Interviewer: The target is an acetyltransferase: MKSTTPEQPILITDRLQLRPFRQTDAKRVQQLAGDQRIADVTLNIPYPYQNGMAEAWISSHEAYWRTQCAIIYAITQKQAPEEIIGAISLIDLTPLTAELGYWVGVQYWRQGFCTEADQTIINYGFNTLSLKRIYCHHLVRNPASERVMQKVGMRRISHKTSTICKNGQEEPVLHYEILNPG

The starting minibinder is: MPWDERDILKEIFEVLERLSDRLQRMADEIRSSRRRGRREGKRIVARLEWIIDPIRRIMRKLYRMLRLP

This is the structural model for those sequences.
């Protein structure tokens, strides 16, 4: 009948509004995430990005929010909140921990948007969700992600190494975490 | 991932979502009801949460298996 789950809050930064995705975002998700350069440097985004994939992904978001299994945000600029520029999420979400995931369309790279969004969702995770630990991982060959991790205060987990199979090849992955100071 | 495996995983997600919702609603109703003693209600809710938790653990794993961005 009626849900007792509170609505997913909108998060605000200096330049960004992080809001839930809408189905009207799906075409632009496919355009931005479907760029081969995005798939090349991320762990989970498929290539090619097929028709219907964005719609299906967005349709799952409310269930993940309601169950507190993941929280997914569209990244928008304040002056154009209808036009997404990327995505940021806390996935593998439990009462104590979550994995940070994010991507920004190629045309928006090197403008500090990833750092700004990451700082905001980390603060939300610690201060509102009372998480103890947020972690992430990225391909070794993606050094821009390492700079973002350093800027938001994540520490590399030096004893943890792994590989993933990407396009038929094993690629090394670095792991990072940040602990709640409180 | 083959088409048939992806469709099966999506169907599993939908079943788990509905089951998790139904069990959570049962827990919420028991938690707010005064028909049972408080201790008995807490025992039933704990049992329901014990079932809900692994369902949600599977839902978290499905996020990656379906390659959701």
């Amino acid at each position: 009948m009626k849900s007792t789950t509170p609505e997913q809050p909108i998060l605000i930064t200096d330049r960004l509004q992080l809001r839930p995705f809408r189905q009207t975002d799906a075409k632009r998700v496919q355009q931005l995430a479907g760029d081969q350069r995005i798939a090349d440097v991320t762990l989970n985004i498929p290539y090619p990005y097929q028709n219907g994939m964005a719609e299906a992904w967005i349709s799952s978001h409310e269930a993940y929010w309601r169950t507190q299994c993941a929280i997914i945000y569209a990244i928008t600029q304040k002056q154009a909140p209808e036009e997404i520029i990327g995505a940021i999420s806390l996935i593998d979400l439990t009462p104590l921990t979550a994995e940070l995931g994010y991507w920004v369309g190629v045309q928006y790279w090197r403008q500090g948007f990833c750092t700004e969004a990451d700082q905001t969702i980390i603060n939300y995770g610690f201060n509102t969700l009372s998480l103890k630990r947020i972690y992430c991982h990225h391909l070794v060959r993606n050094p821009a992600s390492e700079r973002v991790m350093q800027k938001v205060g994540m520490r590399r987990i030096s004893h943890k190494t792994s590989t993933i199979c990407k396009n038929g090849q094993e690629e090394p992955v670095l792991h990072y975490e940040i602990l709640n100071p409180g | 991932m083959p088409w048939d495996e992806r469709d099966i995983l999506k169907e599993i997600f939908e079943v788990l979502e509905r089951l998790s919702d139904r069990l959570q609603r049962m827990a919420d109703e028991i938690r707010s009801s005064r028909r049972r003693g408080r201790r008995e209600g807490k025992r039933i809710v704990a049992r329901l949460e014990w079932i809900i938790d692994p369902i949600r653990r599977i839902m978290r794993k499905l996020y990656r298996m379906l390659r959701l961005p």

Designer: All structures and binding outcomes here are computed, not measured.

Interviewer: Would ordering D21N with M59L give me a better predicted binder?

Designer: No, a far worse one. In the parent, binder Asp21 forms a salt bridge with target Arg66, while binder Met59 rests on target Thr67 and makes a backbone hydrogen bond to target Tyr64. The variant cannot be placed reliably, and either change could be responsible.

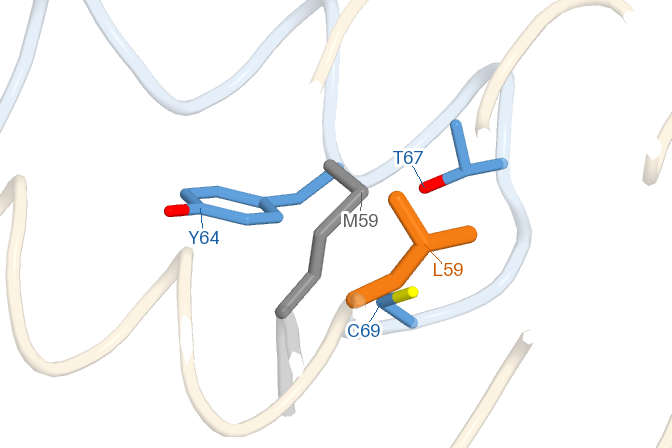
M59L beside target Tyr64, Thr67 and Cys69, with the old side chain gray, the new one orange and target residues blue. Throughout, dashed lines are the polar contacts of just the one model drawn; some don't hold up in repeat predictions, and the text doesn't count them.

Interviewer: Is the F13Q, K61R variant predicted to bind more strongly than the parent?

Designer: No, more weakly. Binder Phe13 lies against target Ser60 and Tyr64; glutamine keeps only Tyr64, adding a hydrogen bond. Binder position 61 has no steady contact either way, and binder Glu17 loses its salt bridge to target Arg66.

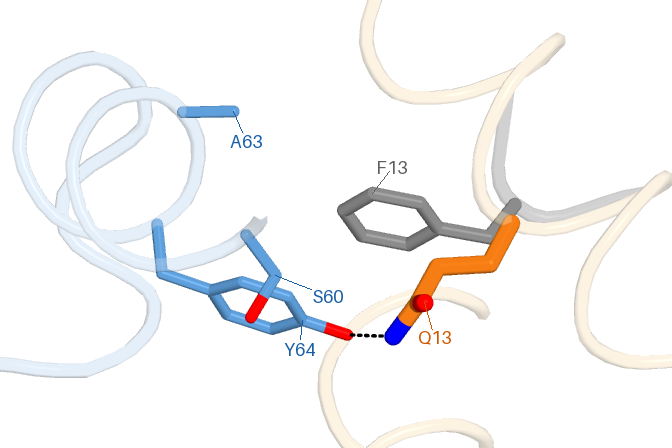
F13Q near target Ser60, Ala63 and Tyr64.

Interviewer: Suppose R64E were introduced. What would happen to binding?

Designer: It is predicted to weaken greatly, with no dependable pose. Binder Arg64 pairs with target Glu99, so reversing its charge probably turns attraction into repulsion.

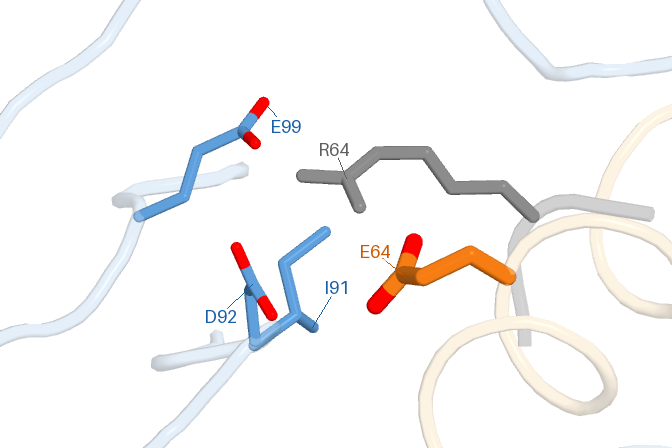
R64E laid onto the parent's pose, near target Ile91, Asp92 and Glu99.

Interviewer: Would R56K give me a better predicted binder?

Designer: No, a roughly equivalent one, so the parent stays. Like arginine, lysine lies against target Thr67 and Cys69, and it adds a hydrogen bond to Thr67's backbone. Either long, positive side chain seems to serve.

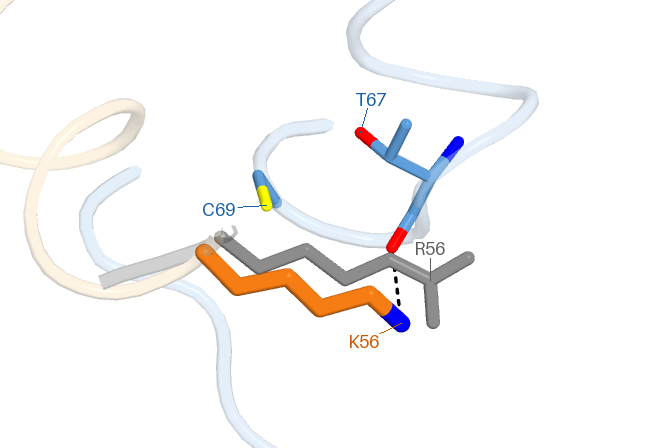
R56K beside target Thr67 and Cys69.

Interviewer: Is D21N with L68V expected to bind more strongly?

Designer: No, more weakly. Binder Asn21 loses the salt bridge to target Arg66. Binder Val68 reaches target Ile45, Pro46 and Tyr49 as well as leucine's partner, Trp57. But the pose shifts, separating binder Phe13 from target Ser60 and binder Arg56 from target Thr67.

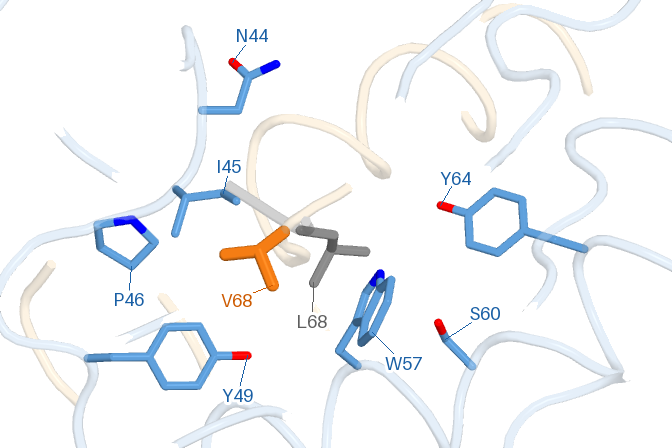
L68V among target Ile45, Pro46, Tyr49 and Trp57.

Interviewer: What would happen if R67Y were introduced?

Designer: Predicted binding drops sharply. In this parent, binder Arg67 leans on target Pro46. The tyrosine variant has no reliable placement, so its contacts cannot tell us why.

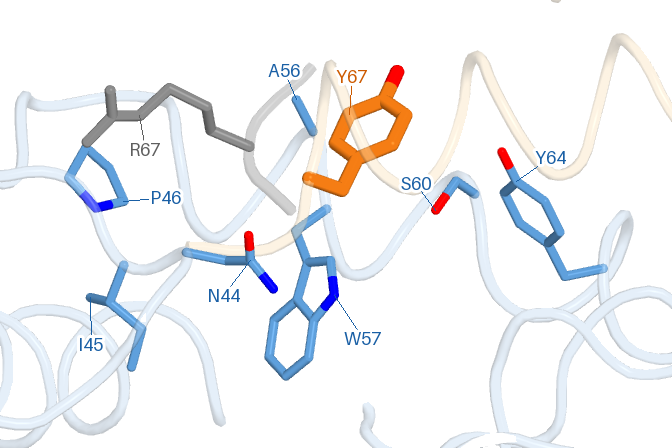
R67Y laid onto the parent's pose, near target Pro46, Ala56 and Trp57.

Interviewer: Would ordering R67D with L68P give me a better predicted binder?

Designer: No, a far worse one, without a trustworthy pose. The parent's Arg67 and Leu68 touch target Pro46 and Trp57, respectively. Aspartate is shorter and oppositely charged, and proline restricts the backbone; either might disrupt this end of the binder.

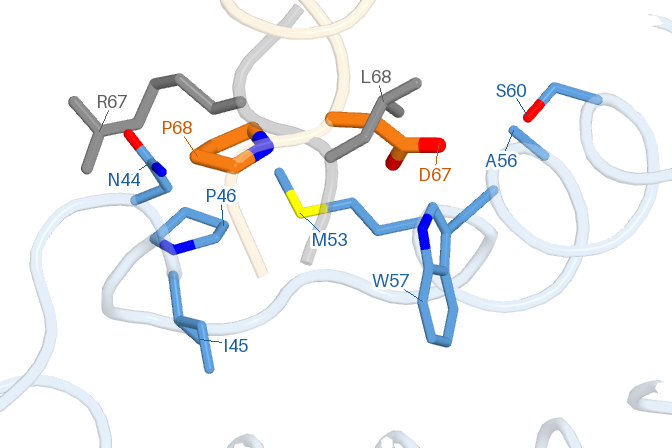
R67D and L68P laid onto the parent's pose, near target Pro46 and Trp57.

Interviewer: Is the L68S variant predicted to be stronger than the parent?

Designer: No, weaker. Leu68, in the binder's tail, sits against target Trp57, whereas serine only grazes target Asn44 and Trp57. A small polar side chain probably covers that aromatic ring poorly.

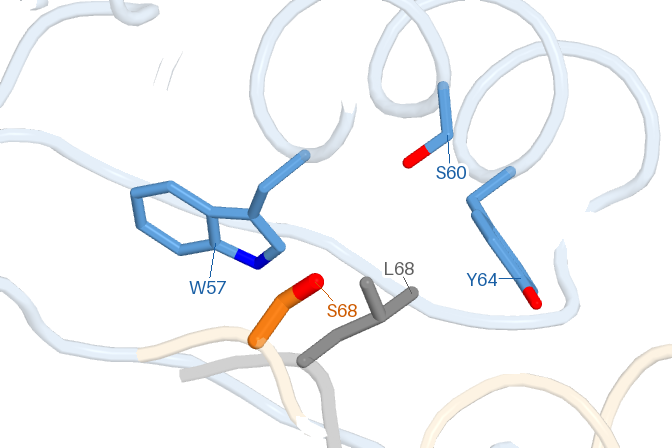
L68S near target Trp57, Ser60 and Tyr64.

Interviewer: Suppose E17M and L62Y went in together. What then?

Designer: Binding is expected to weaken. Binder Met17 moves onto target Tyr64, giving up glutamate's contacts with target Ala63 and Arg66. Binder position 62 only brushes that tyrosine either way. Binder Phe13 loses its packing, and binder Arg25 comes near target Arg66, a possible repulsion.

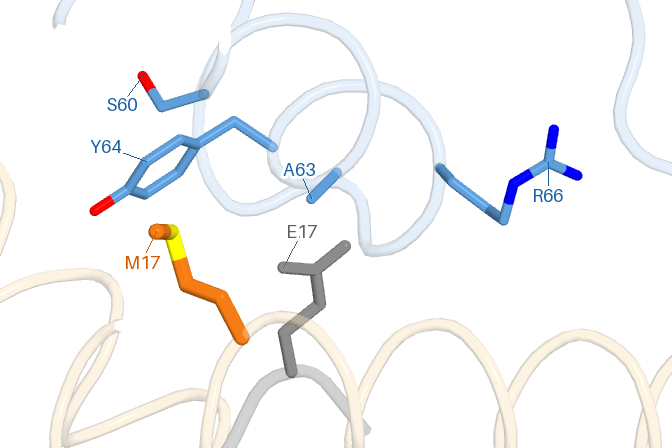
E17M near target Ala63, Tyr64 and Arg66.

Interviewer: Would M59L alone give me a better predicted binder?

Designer: No, a far worse one, with no reliable pose, so this change is enough to reproduce the first round's loss. Leucine could still make a backbone hydrogen bond, which suggests a problem of shape: flexible methionine may fit against target Thr67 where a branched side chain cannot.

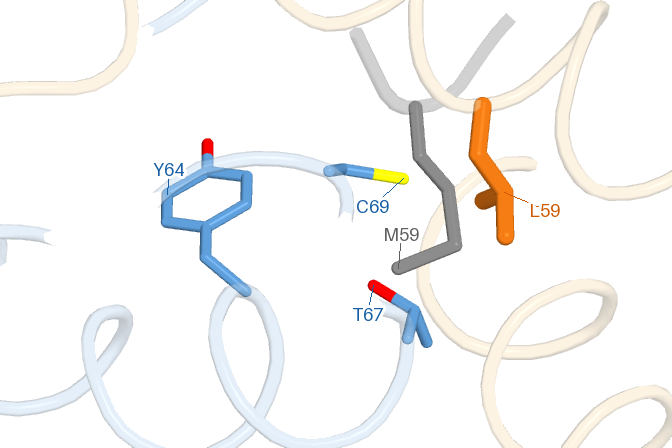
M59L beside target Tyr64, Thr67 and Cys69.

Interviewer: Is the E17V, R31Q variant a stronger predicted binder?

Designer: Yes, stronger, and it becomes the parent. Binder Val17 keeps the contact with target Ala63 but gives up the salt bridge to target Arg66. Binder position 31 has no steady contact before or after. A compact nonpolar group may suit alanine's methyl, but neither change is tested alone.

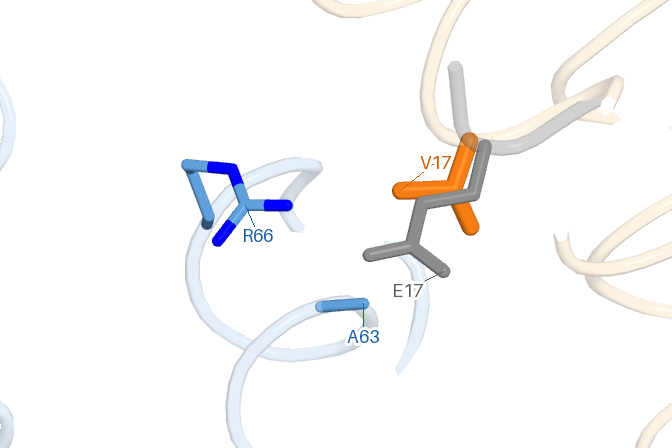
E17V beside target Ala63 and Arg66.

Interviewer: Suppose R56A were introduced into this parent. What would happen?

Designer: Predicted binding weakens greatly. Binder Arg56 lies along target Thr67 and Cys69, while alanine scarcely reaches Cys69. Given lysine's earlier result, length, perhaps with positive charge, seems to matter.

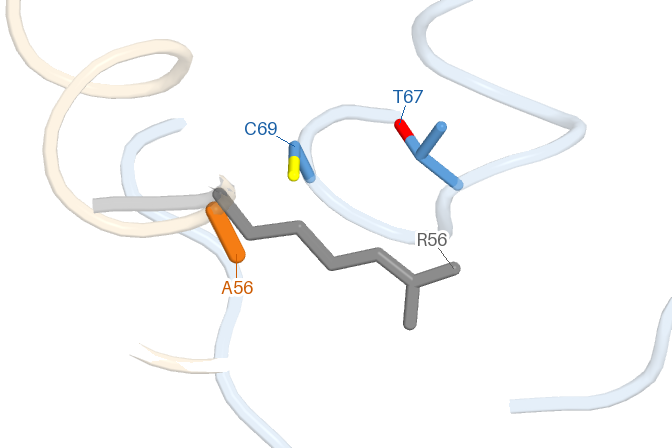
R56A beside target Thr67 and Cys69.

Interviewer: Would ordering P54E give me a better predicted binder?

Designer: No, a worse one. Neither residue holds a target contact, though binder Asp21 loses its packing against target Arg66. Proline may shape the binder's second helix usefully, but the contacts leave this unexplained.

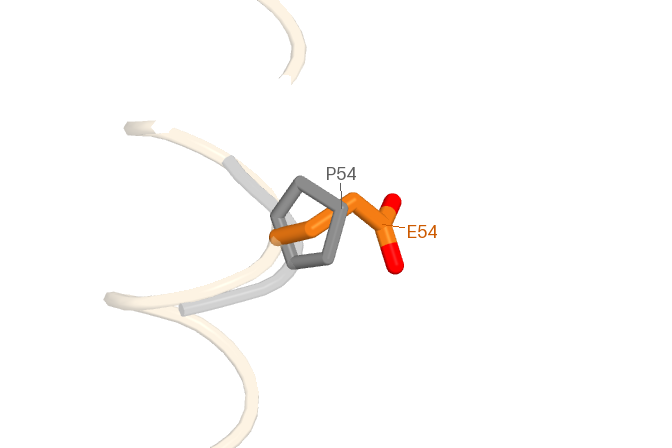
P54E, with no target residue close enough to draw.

Interviewer: Is R56Q with R67Y expected to bind more strongly?

Designer: No, far more weakly, with no credible placement. Binder Arg67 has no steady contact in this parent, whereas Arg56 meets target Thr67 and Cys69. That points toward glutamine, though this round cannot separate the changes.

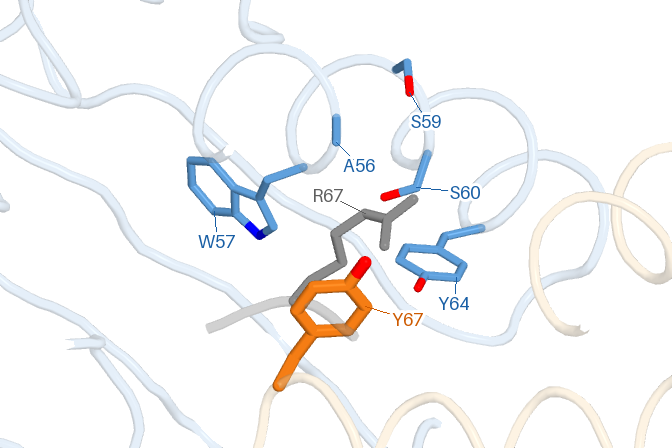
R67Y near target Ala56, Trp57 and Ser60.

Interviewer: What would D21E with P69D do to binding?

Designer: It is predicted to weaken. Binder Glu21 retains the salt bridge to target Arg66, and binder Asp69 stays on target Trp57 while adding a hydrogen bond to target Ser89. Despite further gains, binder Phe13 leaves target Ser60 and binder Arg56 leaves target Thr67. The contacts do not settle the cause.

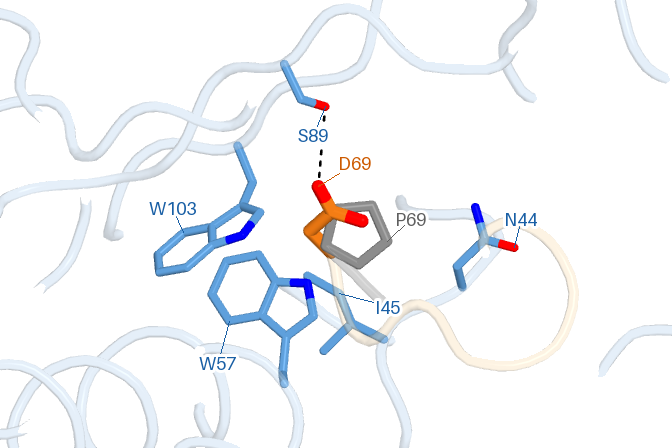
P69D near target Asn44, Trp57 and Ser89.

Interviewer: Would R6A with V17D give me a better predicted binder?

Designer: No, a far worse one, lacking a dependable pose. Binder Arg6 only skims target Met53, while binder Val17 rests on target Ala63. A short, charged aspartate may suit that spot poorly, but R6A could contribute.

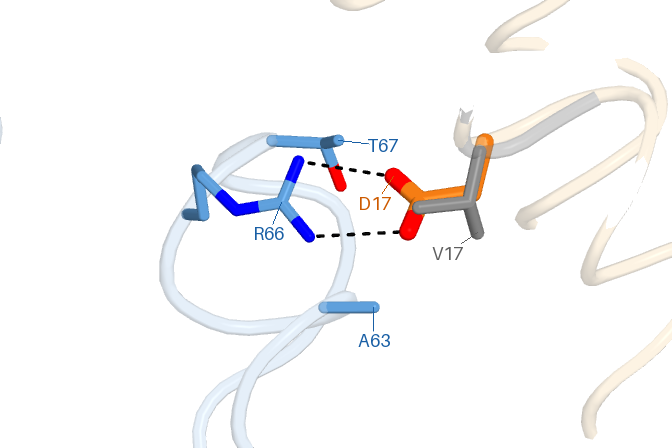
V17D near target Ala63, Arg66 and Thr67.

Interviewer: Is R67Y alone predicted to bind more strongly than the current parent?

Designer: Yes, and it is carried forward. Where arginine had no steady partner, binder Tyr67 settles against target Ala56, Trp57 and Ser60, plausibly a good surface for an aromatic ring. Binder Tyr63 gains packing with target Trp57, and binder Arg64 adds a salt bridge to target Asp92.

The same change fares badly before E17V and R31Q, so its effect depends on the surrounding sequence. This round also identifies R56Q as the harmful change in the R56Q, R67Y pair.

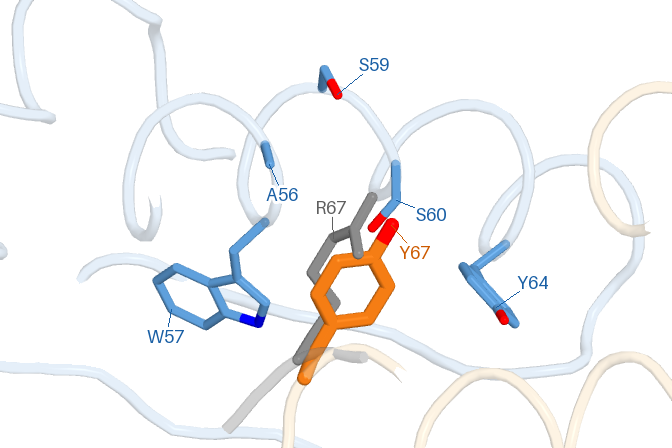
R67Y near target Ala56, Trp57 and Ser60.

Interviewer: Which design is best overall?

Designer: The one carrying E17V, R31Q and R67Y, predicted to bind far better than the start, with a confidently modelled interface: MPWDERDILKEIFEVLVRLSDRLQRMADEIQSSRRRGRREGKRIVARLEWIIDPIRRIMRKLYRMLYLP

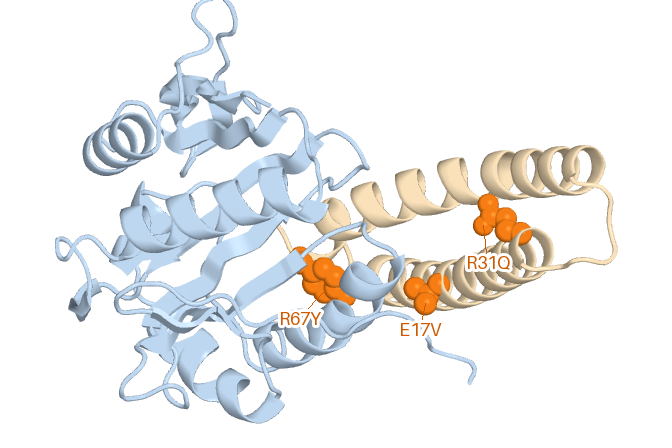
The whole final complex, with the target pale blue, the binder pale orange and the side chains changed by E17V, R31Q and R67Y as orange spheres.

Interviewer: What does this target want from a binder?

Designer: On the binder's second helix, the predictions favor a long, positive side chain at 56 and methionine at 59, both against target Thr67 and Cys69. They favor binder Arg64 facing target Asp92 and Glu99 and, with Val17 and Gln31 present, binder Tyr67 against target Trp57. Binder Arg60 contacts target Cys69 and the Asp92 to Thr94 loop, and binder Tyr63 meets target Trp57, Tyr64 and Ile91, though neither position is varied.

On the binder's first helix, they favor aromatic Phe13 and compact Val17 around target Ala63, with acidic Asp21 opposite target Arg66. The binder's tail appears to prefer nonpolar Leu68 to serine.

They argue against alanine or glutamine at binder position 56, leucine at 59, and glutamate at 54 or 64. Extra contacts alone do not ensure better predicted binding, and a change is worth reassessing when the parent changes.